Designing a minibinder for ribosomal protein uL22

How does a small protein grip a surface where greasy side chains sit among charged ones? Covering leucine and isoleucine is favorable, but taking water from a neighboring aspartate or lysine is costly unless a polar partner replaces it. That is the problem at this largely helical site on uL22, a protein of the bacterial large ribosomal subunit.

Target sequence: MEARAYLRNARIAPRKVQIVLDLIRNKPVDIALATLELTPKAASPMVAKLLKSAMANAENNHNMNKDDLYVSECFVCPGPIMKRVMPRAQGRAFRILKRTSHITLVVKEKE

Our 66-residue starting binder meets the site mainly with its strands.

Starting sequence: GKYVAYPLDFGEGDKEYYLLRNKNSDEIIFMLIDLKKNEVYYRYADSYEDLEERFELFLEEVKKLQ

The two are predicted to dock like this:
Amino acid sequence: MEARAYLRNARIAPRKVQIVLDLIRNKPVDIALATLELTPKAASPMVAKLLKSAMANAENNHNMNKDDLYVSECFVCPGPIMKRVMPRAQGRAFRILKRTSHITLVVKEKE
Amino acid sequence: GKYVAYPLDFGEGDKEYYLLRNKNSDEIIFMLIDLKKNEVYYRYADSYEDLEERFELFLEEVKKLQ
């Protein structure tokens, strides 16, 4: 029995998300939230918000006990690459590539 | 959050040690965030008694794992 939350097209590179996900994989949700709060990485706030969403889904949609949840699975996939064109005073256009991410969190009750 | 975090300074720049106090109960968590290994170690405690001794035991346990 599990509950999930997804974040698509997050404006952050997948590698930066992966580092944060590795800290919380298989951790109780209370430990995971505390870790995210104490870790000042770029992905930490959005992953914390997503984890809270997964916990709410578990409680509201599956009648699970929040005190018994842990992060059973978490992963990131590359999303679309955003291309930006910036004009220069010399007439030459300059491209900037911005990576995006699709993030999935899964929580389960402890056995 | 659910906890108030008290950072503990042991002079190890890549390792961050915390004592976390539950705002609404006697629950305490000893926590190490190892930034170099990208790992988190933790241990629950259910009272404030002998915290310094208990934390030292946590540190010894973590050193054996590393």

All structures and effects here come from comparing computer predictions, and none is measured. Every swap is made in the binder, on the best design so far, which we call the template.

Trial 1. Binder Lys2, in a loop, forms a salt bridge with target Asp30, while Tyr44, on strand 4, rests against target Ile31. Would Lys2His + Tyr44Ser bind better or worse than the template? Result: Worse, by prediction, with no reliable placement on the target. Losing the positive charge, the aromatic cover or both may be responsible.

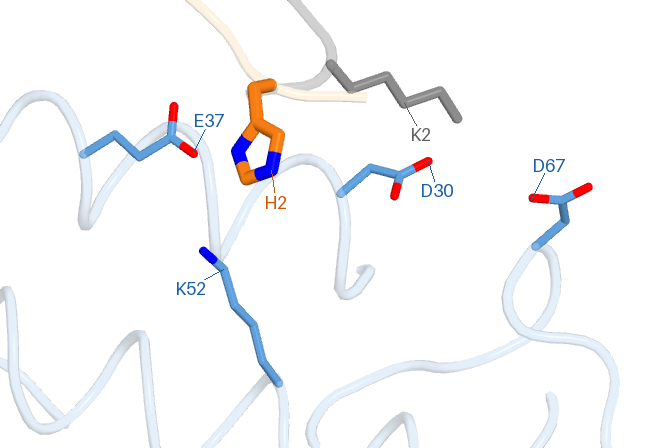
Lys2His near target Asp30 and Asp67, with the old side chain gray, the new one orange and target residues blue. Throughout, dashed lines are the polar contacts of just the one model drawn; the description keeps to bonds found in a majority of the models.

Trial 2. On strand 3, Ile33 contacts target Leu38. On strand 4, Asn38 touches target Leu23 and hydrogen-bonds to the backbone of target Ile19. What is Ile33Ser + Asn38Lys likely to do to binding? Result: Likely diminish it. The complex becomes uncertain. Serine probably covers a leucine poorly, though the new lysine may share the blame.

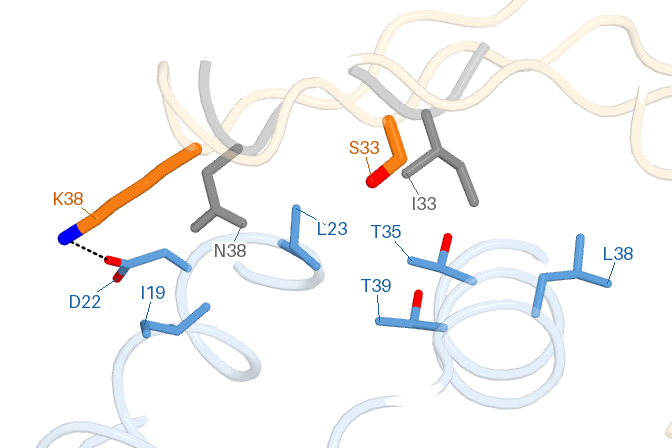
Ile33Ser + Asn38Lys with target Ile19, Leu23 and Leu38.

Trial 3. Tyr3, on strand 1, only grazes target Asp30. Should Tyr3His be considered a gain-of-binding variant? Result: No, a large loss is predicted, and no dependable binding arrangement emerges. So faint a contact does not explain so steep a fall.

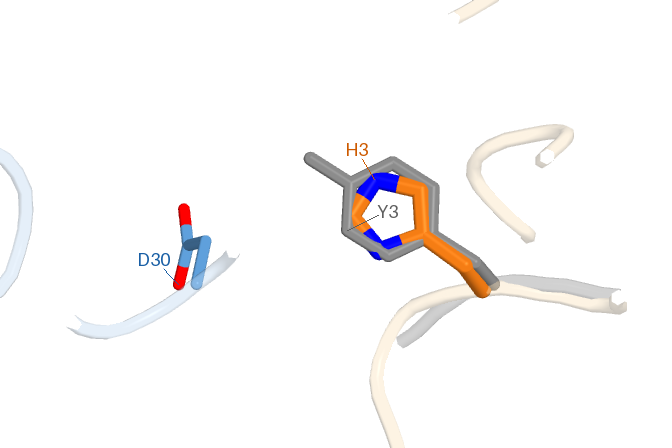
Tyr3His laid onto the template's pose, beside target Asp30.

Trial 4. Met31, on the binder's strand 3, lies against target Ile31. Would Met31Glu bind better or worse than the template? Result: Far worse, in the prediction, with the binder's position unresolved. A carboxylate facing hydrocarbon would probably give up its water and receive little in return.

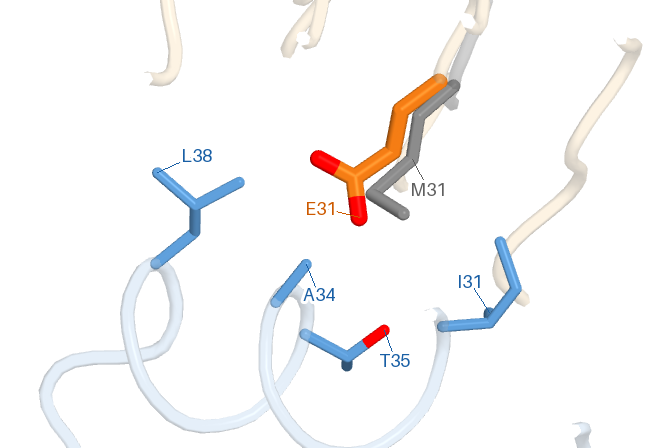
Met31Glu laid onto the template's pose, near target Ile31, Thr35 and Leu38.

Trial 5. Ile33 covers target Leu38, and Val40, on strand 4, meets target Leu23 and Thr35. What is Ile33Gln + Val40Thr likely to do to binding? Result: Likely diminish it greatly. No trustworthy complex appears. Both swaps put polar groups into hydrophobic contacts, a plausible cost that we cannot divide between them.

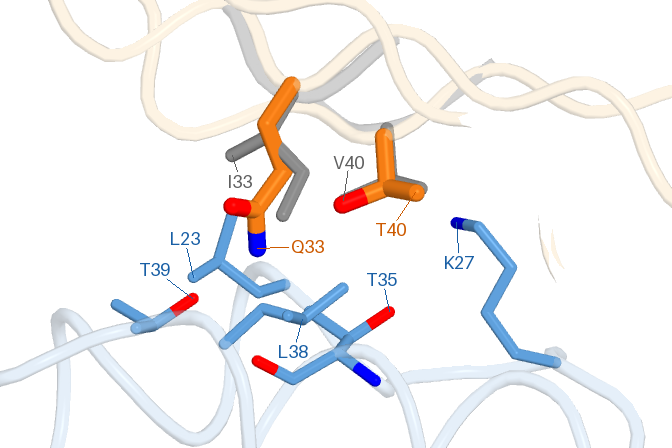
Ile33Gln + Val40Thr laid onto the template's pose, near target Leu23, Thr35 and Leu38.

Trial 6. Met31 leans on target Ile31, and Asn38 touches target Leu23 and bonds to the target's backbone. Should Met31Leu + Asn38Gly be considered a gain-of-binding variant? Result: Yes, it is predicted to gain, and it becomes the template. Leu31 brushes target Ile31, Thr35 and Leu38, while Gly38 skims target Asp22 and Leu23 without the old hydrogen bond. Binder Val40 now reaches target Lys27. Perhaps the sheet settles more comfortably, but neither swap can claim the credit alone.

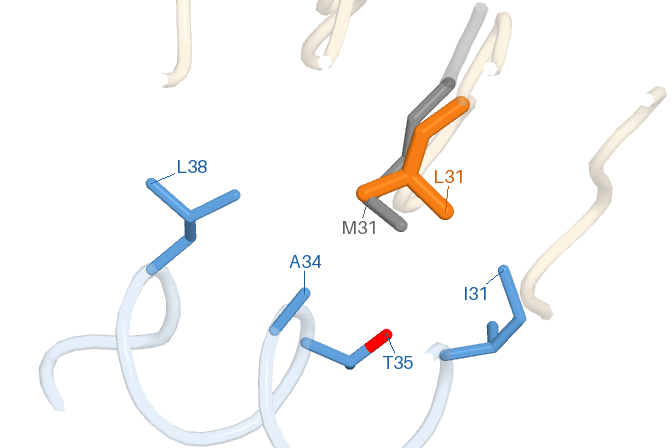
Met31Leu beside target Ile31, Ala34, Thr35 and Leu38.

Trial 7. Tyr3 is in light contact with target Asp30, while Tyr42, on strand 4, spreads across target Lys27, Pro28 and Ile31. Would Tyr3Thr + Tyr42Gly bind better or worse than the template? Result: Much worse, as modelled, with no settled docking. Glycine removes a broad ring and tends to destabilize strands, but position 3 has already proved sensitive by itself.

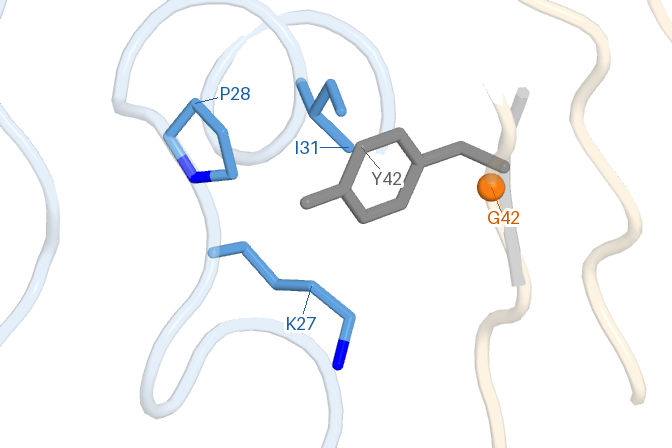
Tyr42Gly opposite target Lys27, Pro28 and Ile31.

Trial 8. Ala5, on strand 1, sits against target Leu38, and Leu31 lightly meets target Ile31, Thr35 and Leu38. What is Ala5Leu + Leu31Phe likely to do to binding? Result: Likely weaken it severely. The binder cannot be placed with confidence. Both side chains stay hydrophobic but grow, so one or both may crowd the target's helix.

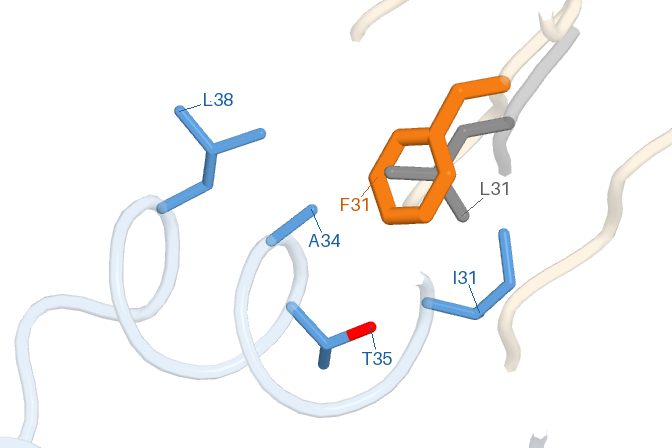
Leu31Phe facing target Ile31, Ala34, Thr35 and Leu38.

Trial 9. Ala5 touches target Leu38, and Val40 rests on target Leu23 and Lys27. Should Ala5Phe + Val40Gln be considered a gain-of-binding variant? Result: No, the computed loss is large and the arrangement doubtful. The ring may be too bulky for position 5, or the amide too polar for position 40.

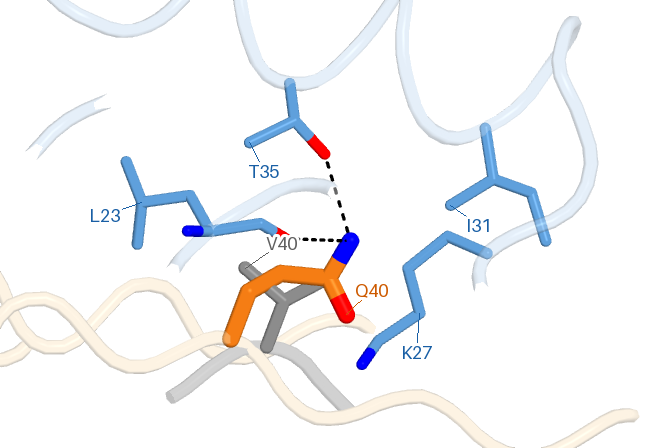
Val40Gln near target Leu23, Lys27, Ile31 and Thr35.

Trial 10. Ile29, on strand 3, presses against target Ile31. Would Ile29Val bind better or worse than the template? Result: Better, by prediction, so it is carried forward. Val29 keeps the contact with one carbon fewer. Binder Tyr3 gains a hydrogen bond to target Asp30, and binder Leu35 meets target Leu23. The smaller side chain may allow a closer fit, apparently outweighing two costs: binder Lys2 no longer nestles against target Asp30, and binder Glu27 approaches that like charge.

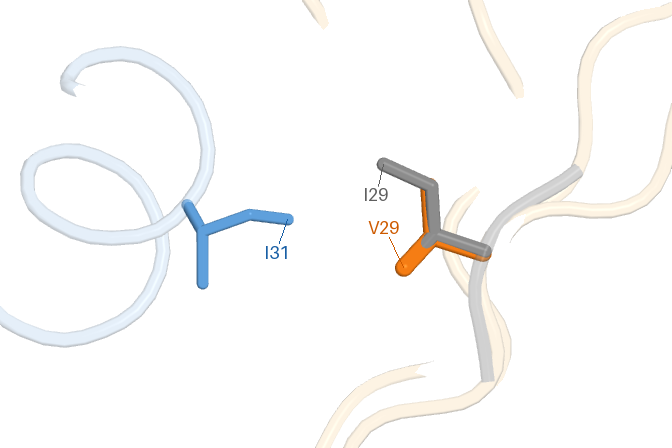
Ile29Val against target Ile31.

Trial 11. Tyr3 now lies against target Asp30 and hydrogen-bonds to it, while Ile33 covers target Thr35 and Leu38. What is Tyr3Leu + Ile33Val likely to do to binding? Result: Likely reduce it sharply. Leu3 contacts target Asp30 and Ile31 but has no hydroxyl to offer, and Val33 only just reaches target Thr35 and Thr39. A hydrogen bond from binder Tyr44 to target Asp30 also disappears. Poorer partnering of the aspartate and thinner hydrophobic cover could both contribute.

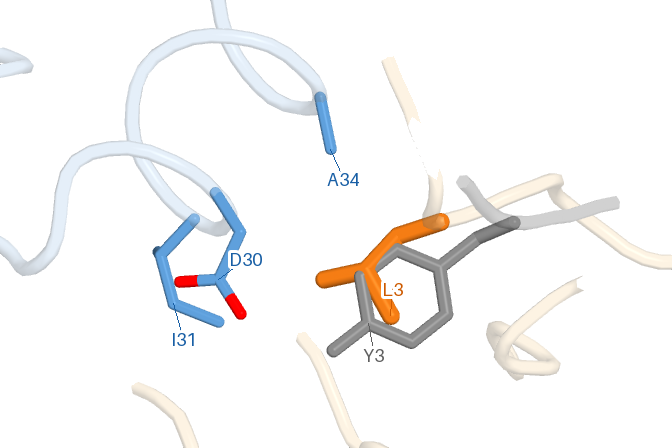
Tyr3Leu with target Asp30, Ile31 and Ala34.

Trial 12. Tyr3 donates its hydrogen bond to target Asp30, whereas binder Asp34, on strand 3, has no lasting target contact. Should Tyr3Phe + Asp34Glu be considered a gain-of-binding variant? Result: No, it is expected to lose heavily, and its placement is unreliable. Phenylalanine keeps the ring and drops the hydroxyl, which points toward that group, although Asp34Glu is not ruled out.

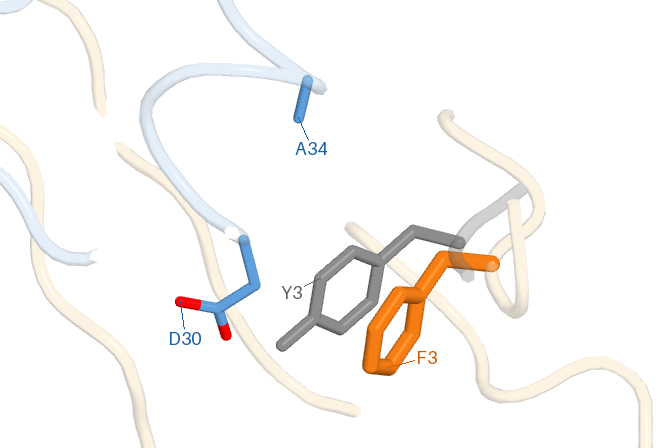
Tyr3Phe laid onto the template's pose, near target Asp30 and Ala34.

Trial 13. Ile28, on strand 3, makes no regular contact with the target. Would Ile28Val bind better or worse than the template? Result: Neither; the prediction is about the same, and the template stays. Valine also keeps clear of the target and presumably suits the strand equally well.

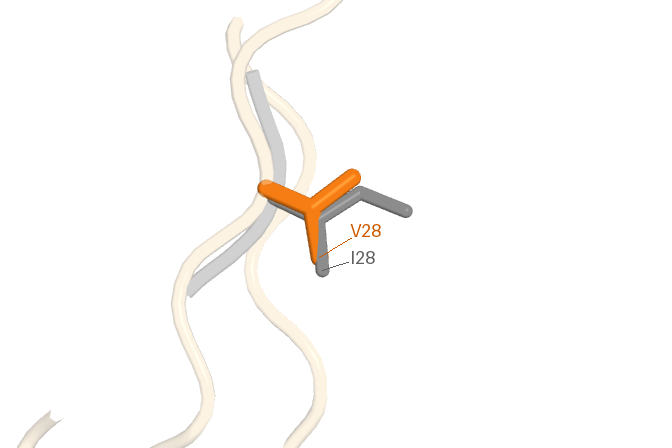
Ile28Val, with no target residue close enough to draw.

Trial 14. Leu31 sits loosely among target Ile31, Thr35 and Leu38. What is Leu31His likely to do to binding? Result: Likely diminish it. His31 lies against target Thr35 and hydrogen-bonds to it, but binder Leu35 loses target Leu23. One new bond may not repay the cost of a rigid, polar ring in mostly greasy surroundings.

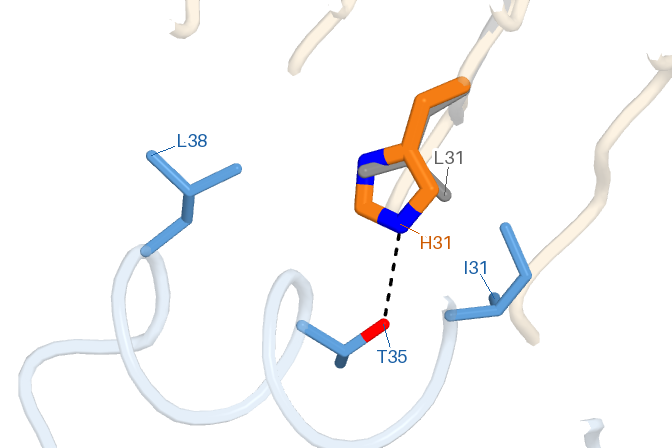
Leu31His among target Ile31, Thr35 and Leu38.

Trial 15. Arg54, in the binder's helix, has no steady partner on the target. Should Arg54Lys be considered a gain-of-binding variant? Result: No, it is predicted to be about neutral and is not kept. Lysine preserves the charge and likewise stays off the interface, so probably little changes.

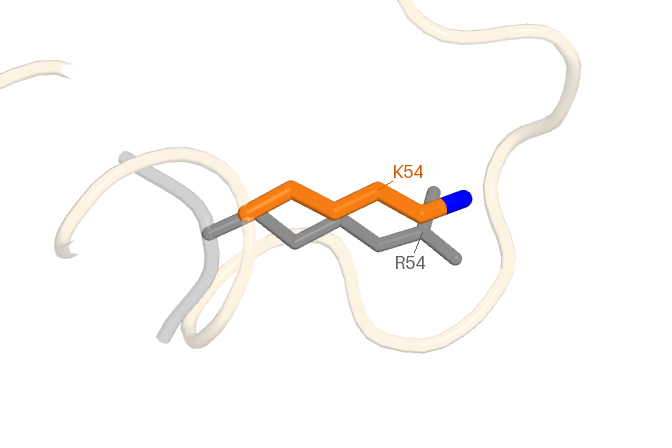
Arg54Lys, with no target residue near enough to show.

Trial 16. Val40 contacts target Leu23 and Lys27, while Tyr44 covers target Ile31 and hydrogen-bonds to target Asp30. Would Val40Pro + Tyr44Phe bind better or worse than the template? Result: Far worse, as computed, with no convincing complex. Proline lacks the backbone NH that strands use for pairing, and phenylalanine lacks the hydroxyl; either loss could matter.

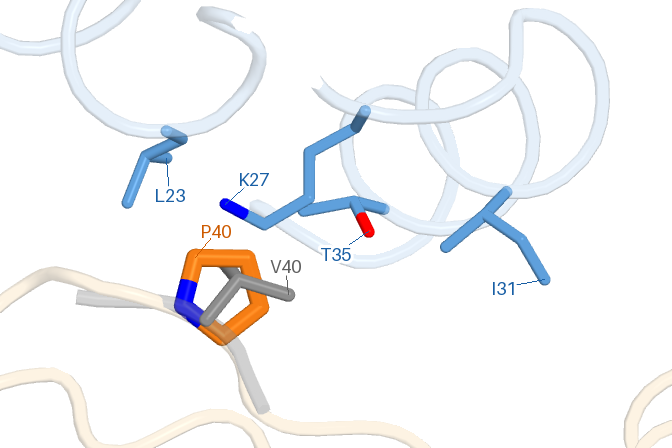
Val40Pro near target Leu23, Lys27, Ile31 and Thr35.

Trial 17. Ala5 abuts target Leu38, and Leu59, in the binder's helix, makes no consistent target contact. What is Ala5Pro + Leu59Lys likely to do to binding? Result: Likely enhance it, and the pair joins the template. Neither new residue steadily touches the target. Instead, binder Leu20 meets target Leu38, and the backbone of binder Gly1 hydrogen-bonds to target Glu37. The benefit seems indirect, perhaps a reshaping of strand 1, but the two swaps cannot be separated.

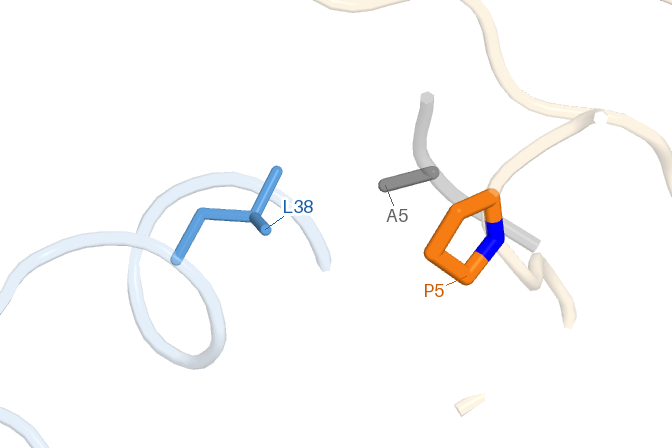
Ala5Pro near target Leu38.

Trial 18. Pro7, in a binder loop, has no persistent contact with the target. Should Pro7Ala be considered a gain-of-binding variant? Result: No, a large loss is predicted. Ala7 also stays clear, yet binder Leu20 loses target Leu38. Proline's rigidity may hold the neighboring strands in position.

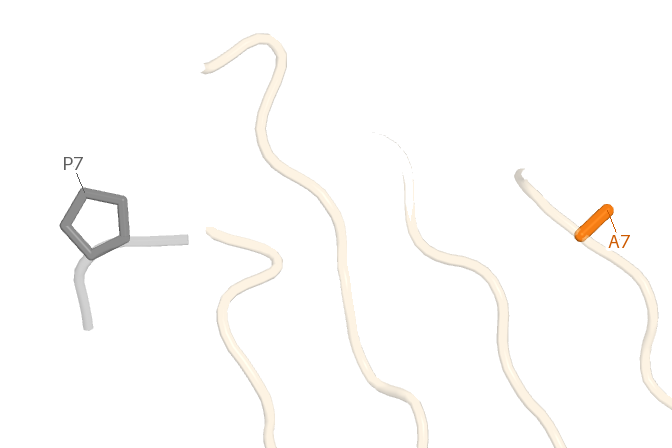
Pro7Ala, with the old binder laid onto the new pose and no target residue close enough to draw.

The best design comes from trial 17 and carries Ala5Pro + Ile29Val + Met31Leu + Asn38Gly + Leu59Lys. It is predicted to bind far better than the start, with a confidently modelled interface.

Final sequence: GKYVPYPLDFGEGDKEYYLLRNKNSDEIVFLLIDLKKGEVYYRYADSYEDLEERFELFKEEVKKLQ

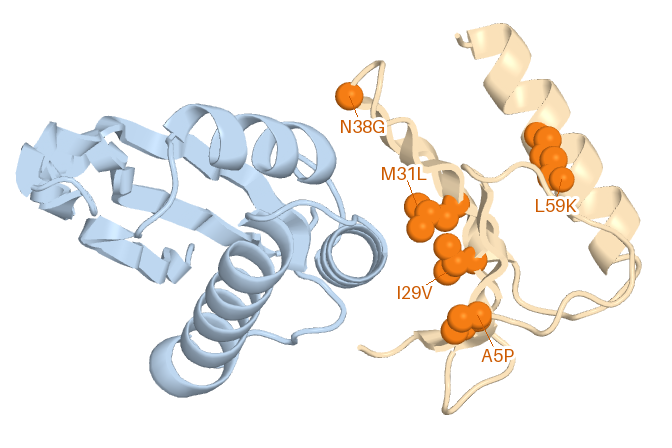
The final complex, with the target pale blue, the binder pale orange and side chains that differ from the start as orange spheres.

What, then, does this target want? The predictions favor well-fitted hydrophobic cover. Binder Val29, Tyr42 and Tyr44 gather around target Ile31; binder Tyr18, Leu20 and Ile33 cover target Leu38; and binder Leu35 and Val40 meet target Leu23. Valine does better than isoleucine at binder position 29, and position 31 seems to suit a flexible, nonpolar side chain.

At the charged rim, the predictions favor complementary partners: hydroxyls from binder Tyr3 and Tyr44 for target Asp30, and a positive charge from binder Lys2 for target Asp30 and Asp67. They also favor keeping binder Pro7, despite its lack of direct contact.

They argue against replacing binder Tyr3 or putting glutamate or histidine at position 31. Less certainly, because those swaps come in pairs, they discourage bulky side chains at binder position 5, polar or shorter ones at 33, polar ones or proline at 40, and removing the ring at 42.